# A nanobody against a Paenibacillus acyl carrier protein

The target is an acyl carrier protein from Paenibacillus, a member of a family of small helical proteins that ferry acyl chains between enzymes.

Target sequence: MSEQLKSQLHTLVGEIIEVDDFASDAHLSEELSIDSMMLIEIVARIEQRYQVKVAEELLPQMTSVDAIYSVVSGLLSGESEAAAGASE

Starting nanobody: DVQLVESGGGLVQAGGSLGLSCAASGTIESGSLVGWYRQAPGKQREMVATSFDDDLTNYADSAKGRFTISRDNAKNTVYLQMNSLKPEDTAVYYCNYLPIVDLYSVEQYWGQGTQVTVSS

Predicted structure:
Amino acid sequence: MSEQLKSQLHTLVGEIIEVDDFASDAHLSEELSIDSMMLIEIVARIEQRYQVKVAEELLPQMTSVDAIYSVVSGLLSGESEAAAGASE
Amino acid sequence: DVQLVESGGGLVQAGGSLGLSCAASGTIESGSLVGWYRQAPGKQREMVATSFDDDLTNYADSAKGRFTISRDNAKNTVYLQMNSLKPEDTAVYYCNYLPIVDLYSVEQYWGQGTQVTVSS
């Protein structure tokens, strides 16, 4: 269980988009009005903090903190590209 | 300021095993990322294994099935068990620690490395 990871990701996203209180399933672009530059910054910070590479094909899935958690937890456990049945 | 000291490196025959340890001078915090990296002469440093907090562990393809990372937070120590060693595993092995970080600072600590030499 990685409640620490989810909490860290929620804080990281919130600091970049400058929103403190938002649901972890809130749609970042549609509900919180983030643009592609903010998403790129979020990804860059994740890559630096967790020493992972977020493949370009994963970006469309990163629509909420919950979705970001699923992507990052997969990368940290070696279950990237092949893992999520949803991406097929 | 956290200091990391690797130990356990040495000369070993191909097919052998070696256990590396990394002692941290301070507490290895929950929610932290630890890892082992290696650098052979003339090559870029590469990830070998990482562990985030509990059980999120990742391995380079070259290490999968042969190497095991573990951590003992009570002893502030990170381990790398290396089995079925190959000459290609010859490198300086570095321990890496990323504690809880905030948006404004990235704290990352490296040891000075321990040499592993695998003879054929």

The site is mostly helical. It takes in the target's N-terminal stretch from S2 to E15, a middle segment from R45 to Q51, and a C-terminal stretch from Y69 to G78. Residues are numbered sequentially along each chain, without an antibody numbering scheme.

Every structure and every effect on binding described here is computed, not measured. Each round makes swaps in the nanobody, starting from the best design so far, and is judged against that design.

## CDR1 and CDR2 at the terminal helices

Round 1 makes the swap G31→E in CDR1, where the glycine backbone hydrogen-bonds to target Q8. The modelled interaction gets much weaker. Glutamate keeps that bond and adds packing on target Q4, so the contacts do not explain the drop. The loop may need glycine's small size or backbone freedom.

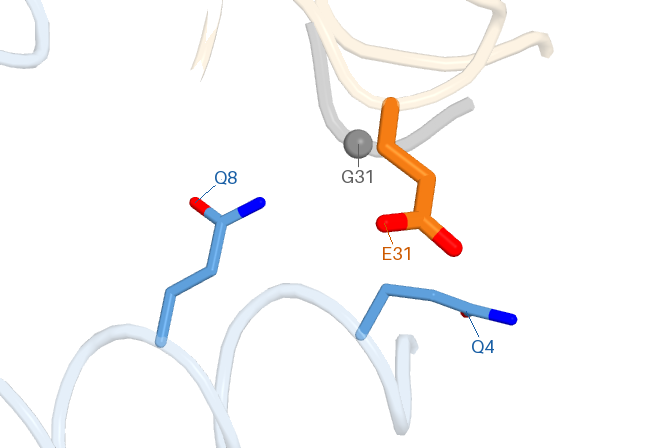
G31→E beside target Q4 and Q8, with the old side chain gray, the new one orange and target residues blue. Each close-up shows one of several predicted models, with close polar atoms joined by dashes; some don't hold up in repeat predictions, and the text doesn't count them.

Round 2 tries L56→F in CDR2, replacing a leucine that rests on target S73 and L76. This is expected to enhance affinity and is kept. The ring also reaches target S2, L5 and S77, while the nanobody's D55 gains a hydrogen bond to target S2. A broader nonpolar side chain probably bridges the two ends of the target better.

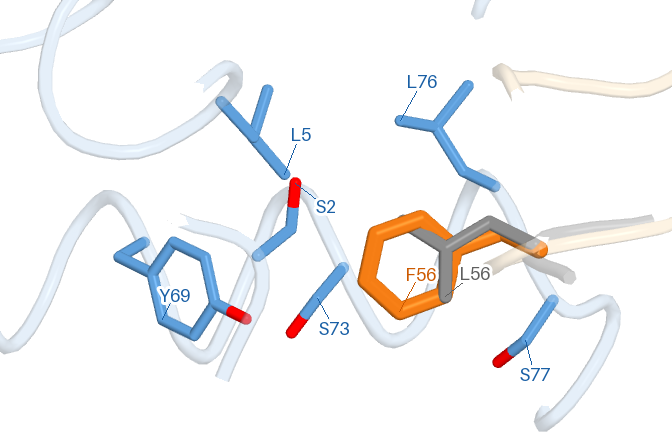
L56→F with target S2, L5, S73, L76 and S77.

In round 3, F52→T replaces a CDR2 ring lying against target L5, Y50 and L76. The calculation strongly disfavors it and finds no reliable binding arrangement. Threonine is likely too short and polar to cover this hydrophobic patch.

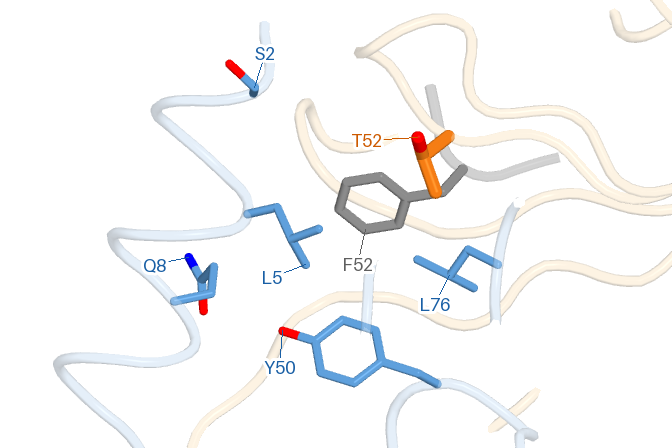
F52→T with target L5, Y50 and L76.

## CDR3 and the area around target R49 and Y50

Round 4 tests Y104→R, at a CDR3 tyrosine that packs on target E15. The swap is predicted to be neutral and is not adopted. Arginine only grazes target E15 and R45, which suggests that the tyrosine contact matters little and that the opposite charges do not pair usefully.

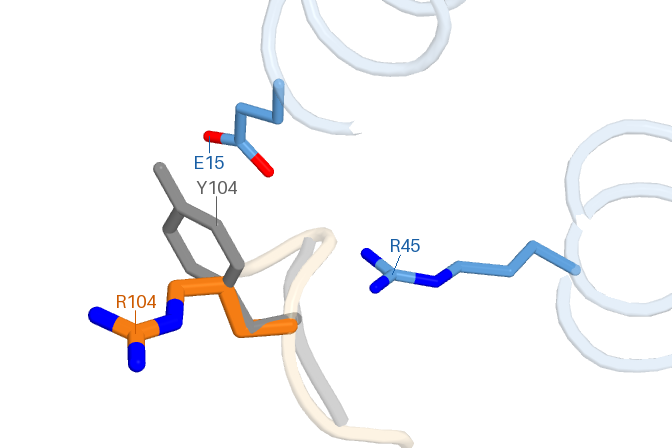
Y104→R near target E15 and R45.

Round 5 combines L33→V/D55→F/S105→E. The nanobody's L33 sits on target Y50 and Q51, D55 hydrogen-bonds to target S2, and S105 has no lasting contact. The variant comes out far behind in the prediction. V33 loses target Q51, F55 lies on target M1 and S2 without the hydrogen bond, and E105 stays unengaged. The nanobody's Y104 also shifts from target E15 to R45, while its L103 picks up E15. Either the shorter reach at 33 or the lost bond at 55 could contribute.

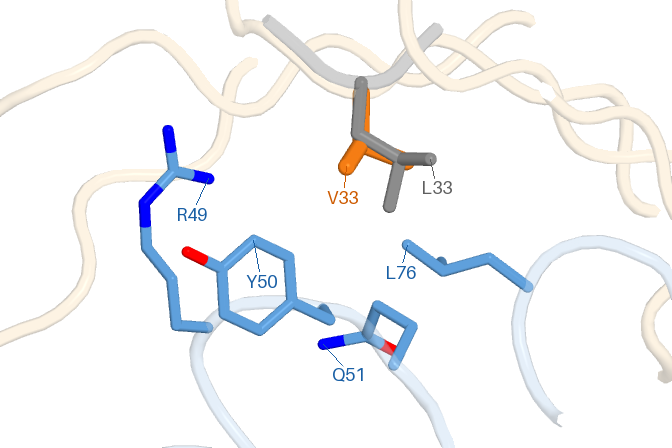
L33→V with target R49, Y50 and Q51.

Round 6 brings E29→S/I100→L/Y104→R. The nanobody's E29 has no steady partner, I100 skims target Q8 and R49, and Y104 lies on target E15. The modelled interaction gets stronger, and all three swaps carry forward. L100 settles on target R49 and Y50 and forms a backbone hydrogen bond to R49, as the nanobody's P99 loses its own. Nanobody V106 also gains target R49, whereas S29 and R104 make no steady contact. A better fit of leucine is plausible, though this round does not isolate it.

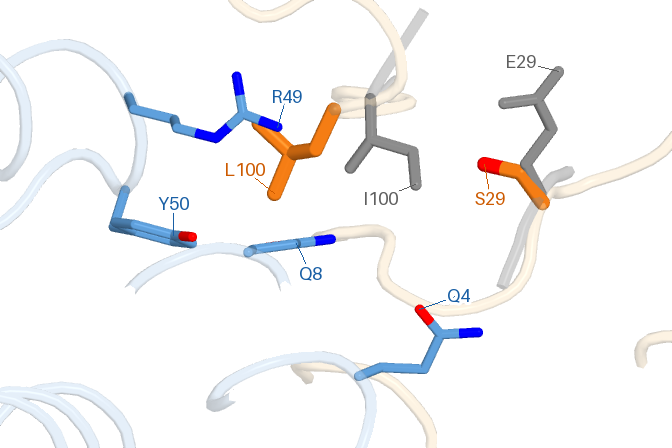
I100→L and E29→S with target Q4, Q8, R49 and Y50.

## The hydrophobic patch and its rim

Round 7 adds a hydroxyl through F56→Y, on the ring covering target S2, L5, S73 and L76. This is expected to reduce affinity sharply. Tyrosine keeps those contacts and even hydrogen-bonds to target Y69, so lost packing is not the evident cause. Shedding water from the hydroxyl may cost more than the new bond returns.

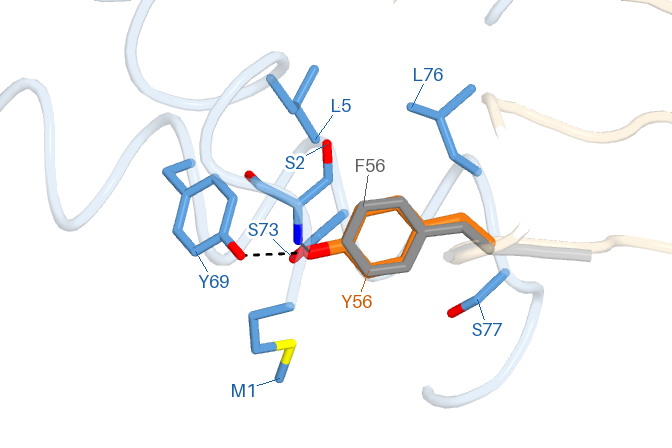
F56→Y with target S2, L5, Y69, S73 and L76.

Round 8 makes S30→K/T57→F/D102→S/L103→I. In the nanobody, S30 hydrogen-bonds to target Q4, T57 brushes target L76 and S77, D102 has a backbone bond to target R49, and L103 rests on target T11 and E15. The set comes out ahead in the prediction and is kept. K30 now packs on target Q4, F57 remains peripheral, and S102 preserves the backbone bond. I103 keeps target T11 and exchanges E15 for L12 and R49. That more hydrophobic seat may help, but the four swaps share the credit.

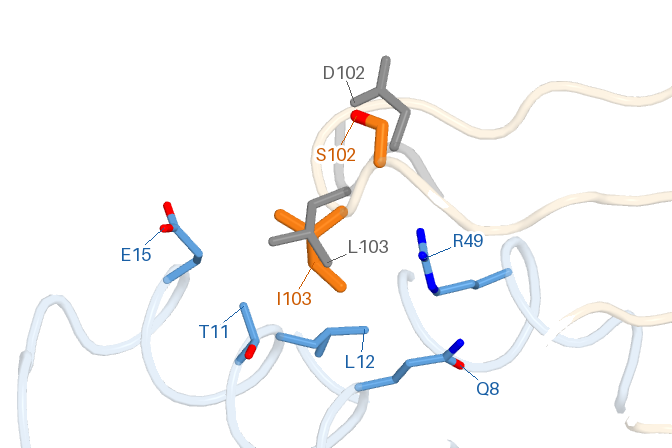
L103→I and D102→S with target T11, L12, E15 and R49.

In round 9 the swaps are F52→Y/L100→V/S102→G/I103→L. F52 covers target L5, Y50 and L76, while the three CDR3 residues all engage target R49. The combination is predicted to be deleterious. Y52 retains its packing and adds a hydrogen bond to target Q8, but V100 and G102 lose their backbone bonds to target R49, and L103 holds only target T11. The looser CDR3 is a likely cause.

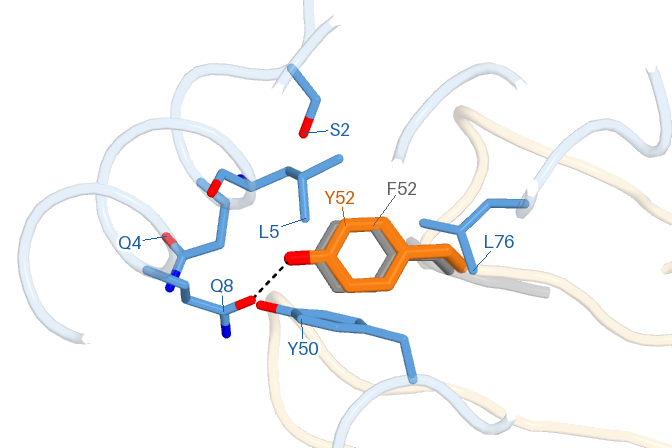
F52→Y with target L5, Q8, Y50 and L76.

Round 10 restores starting residues with K30→S/F56→L/I103→L. These positions pack on target Q4, on the S2 to L5 and S73 to L76 stretches, and on T11, L12 and R49, respectively. The calculation disfavors the reversal. S30 regains its bond to target Q4, and L103 trades target L12 and R49 for a backbone bond to R45. L56 loses target S2 and L5, and nanobody D55 lets go of target S2. This mirrors round 2, so losing the ring probably contributes.

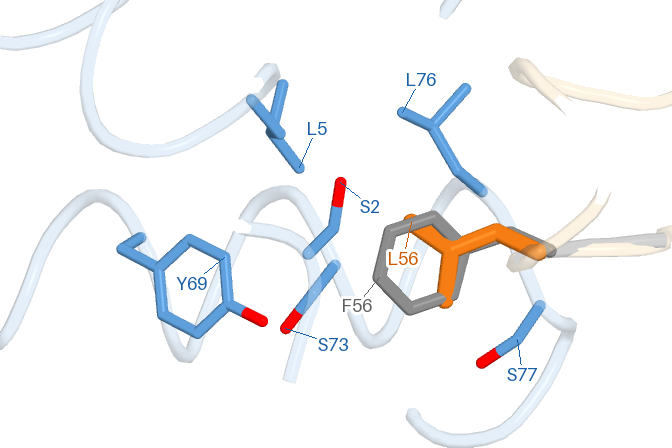
F56→L with target S2, L5, S73, L76 and S77.

Round 11 applies K30→S/F52→L/F57→T/I103→L. K30 touches target Q4, F52 covers the hydrophobic patch, F57 grazes target L76 to G78, and I103 sits on target T11, L12 and R49. The design falls far behind in the prediction, with no dependable placement on the target. Because the swaps at 30 and 103 still allowed a defined complex in round 10, suspicion falls on 52 or 57.

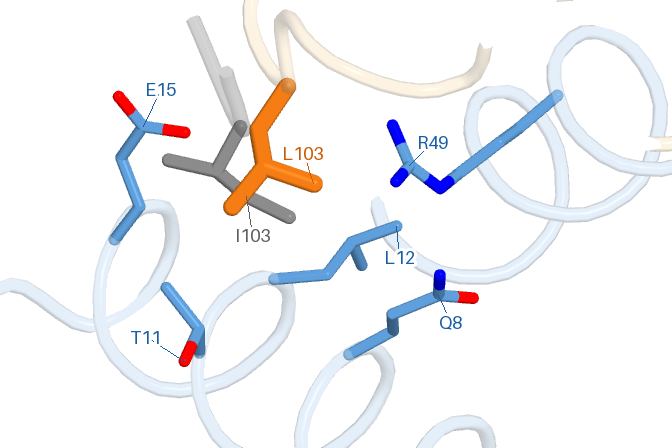
I103→L with target T11, L12, E15 and R49.

Round 12 tries F52→L/L100→R/S102→Y/V106→F. Besides the ring on target L5, Y50 and L76, this replaces the nanobody residues with backbone bonds to target R49, and a valine on target Q48 and R49. Affinity is expected to fall steeply, and the model cannot settle on a complex. Leucine may underfill the patch, while the bulkier CDR3 residues could crowd target R49 or, in arginine's case, repel it.

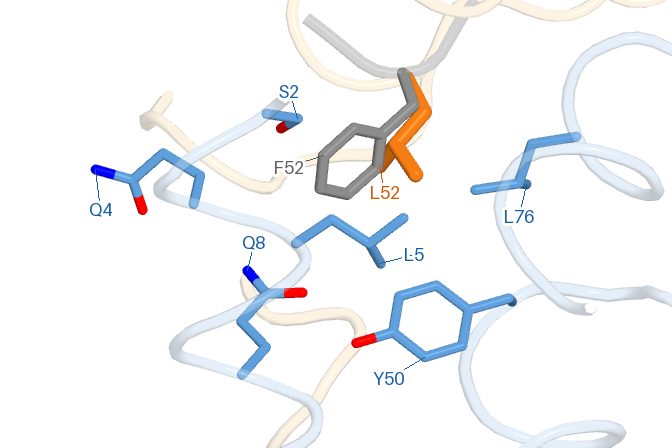
F52→L, overlaid on the earlier design's pose, with target L5, Y50 and L76.

Round 13 changes only F52→D, again at the ring on target L5, Y50 and L76. The swap is predicted to be highly deleterious, leaving no credible docked structure. A short, charged side chain is probably a poor match for this nonpolar surface, in line with the threonine result.

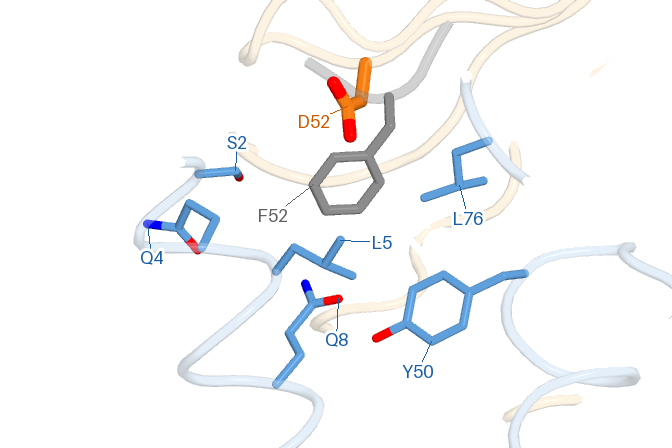
F52→D, superimposed on the earlier design's pose, with target L5, Y50 and L76.

## Across the three loops

Round 14 introduces K30→Q/D53→K/F57→Y/V106→I. K30 packs on target Q4 and D53 just reaches it, F57 skims target L76 to G78, and V106 lies on target Q48 and R49. The calculation strongly disfavors the set, and the nanobody's position becomes uncertain. With no new contacts to read, the cause is open, although the charge reversal at 53 is the most drastic chemical change.

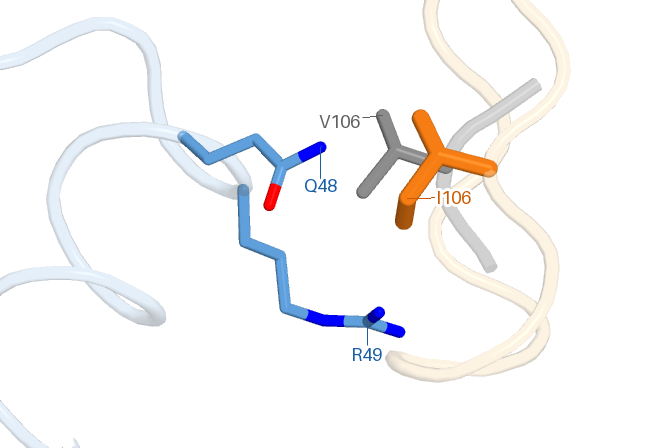
V106→I, laid onto the earlier design's pose, with target Q48 and R49.

Round 15 makes F52→Y/D53→S/L100→Y/V106→N. The old residues meet the target at the hydrophobic patch, lightly at Q4, at R49 and Y50, and at Q48 and R49, respectively. The modelled interaction gets far weaker, and no trustworthy complex emerges. Nanobody Y52 was compatible with docking in round 9, so the other swaps probably contribute, perhaps through excess bulk at 100 or added polarity at 106.

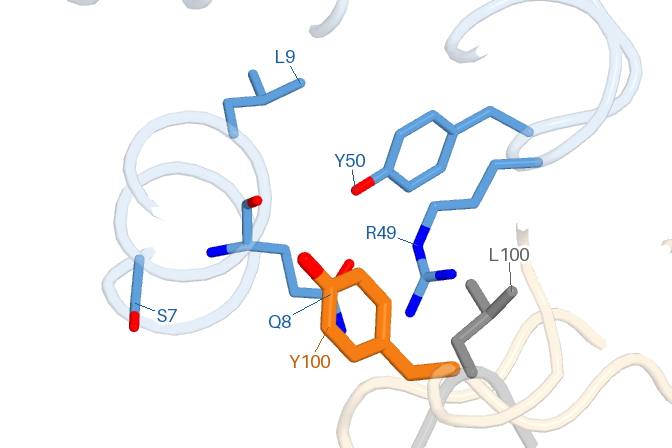
L100→Y, overlaid on the earlier design's pose, with target Q8, R49 and Y50.

Round 16 uses F52→Y/D53→N/L98→M/I103→M. Along with the patch-covering F52 and peripheral D53, it alters L98 on target Q51 and I103 on target T11, L12 and R49. The variant lands far behind in the prediction, without a well-defined binding mode. Flexible methionines may fit less snugly than branched side chains. Every variant lacking the nanobody's D53 also loses its docking, but that change is never tested alone.

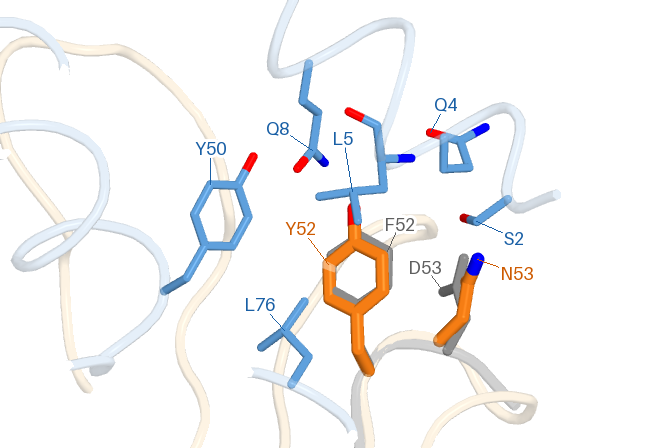
F52→Y and D53→N, placed on the earlier design's pose, with target Q4, L5, Y50 and L76.

Round 17 tests F56→M/F57→Y/L100→I. F56 spans target S2, L5, S73 and L76, F57 brushes target L76 to G78, and L100 packs on target R49 and Y50 with a backbone bond to R49. A large reduction in affinity is expected. M56 loses target S2, nanobody D55 loses its bond there, and Y57 stays marginal. I100 keeps its packing but not its backbone bond, although nanobody I103 gains one to target R49. These losses undo features of rounds 2 and 6, which may account for the drop.

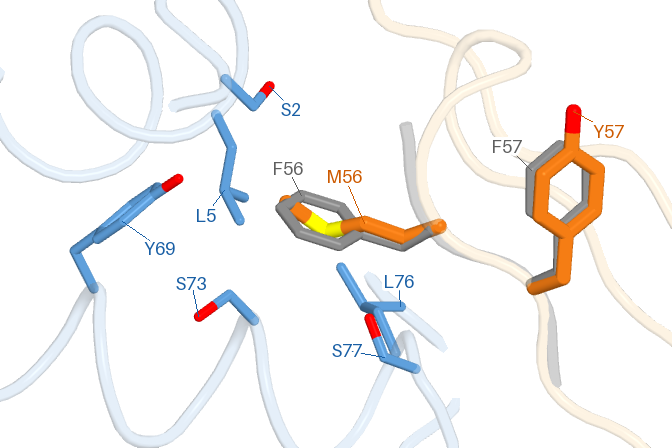
F56→M and F57→Y with target S2, L5, S73, L76 and S77.

## The resulting design and what the target favors

The best design overall comes from round 8 and carries E29→S/S30→K/L56→F/T57→F/I100→L/D102→S/L103→I/Y104→R. It comes out far ahead of the starting nanobody in the prediction, with a confidently modelled interface.

Final sequence: DVQLVESGGGLVQAGGSLGLSCAASGTISKGSLVGWYRQAPGKQREMVATSFDDDFFNYADSAKGRFTISRDNAKNTVYLQMNSLKPEDTAVYYCNYLPLVSIRSVEQYWGQGTQVTVSS

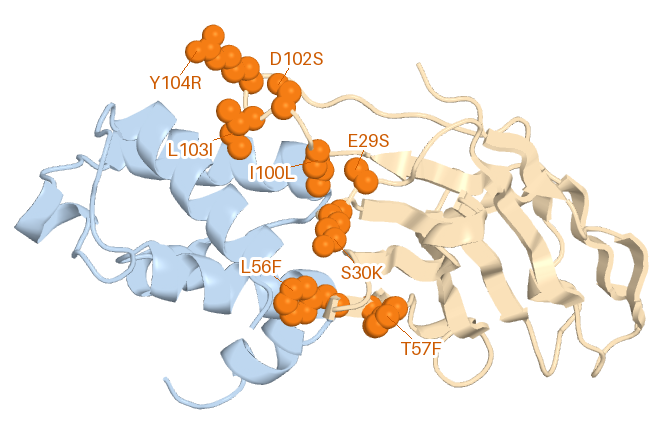
The whole final complex, with the target pale blue, the nanobody pale orange and side chains that differ from the start as orange spheres.

The predictions favor two phenylalanines in CDR2: F52 on target L5, Y50 and L76, and F56 bridging target S2 and L5 to S73 and L76. They also favor keeping glycine at nanobody position 31, beside target Q8. These preferences rest on single swaps and are the best supported.

Evidence from combined swaps points to medium-sized, branched hydrophobic residues elsewhere in the nanobody: L33 and L98 at target Q51, L100 at target R49 and Y50, I103 at target T11 and L12, and V106 at target Q48 and R49. The favored design also hydrogen-bonds to target S2 through D55, and to target R49 through the backbone at 100 and 102. Nanobody position 104 accepts either tyrosine or arginine.

The calculations argue against small polar or acidic residues at nanobody position 52, glutamate at 31, and tyrosine or a return to leucine at 56. On this surface, an extra hydrogen bond does not by itself improve predicted affinity, and well-fitted nonpolar packing appears to count for more.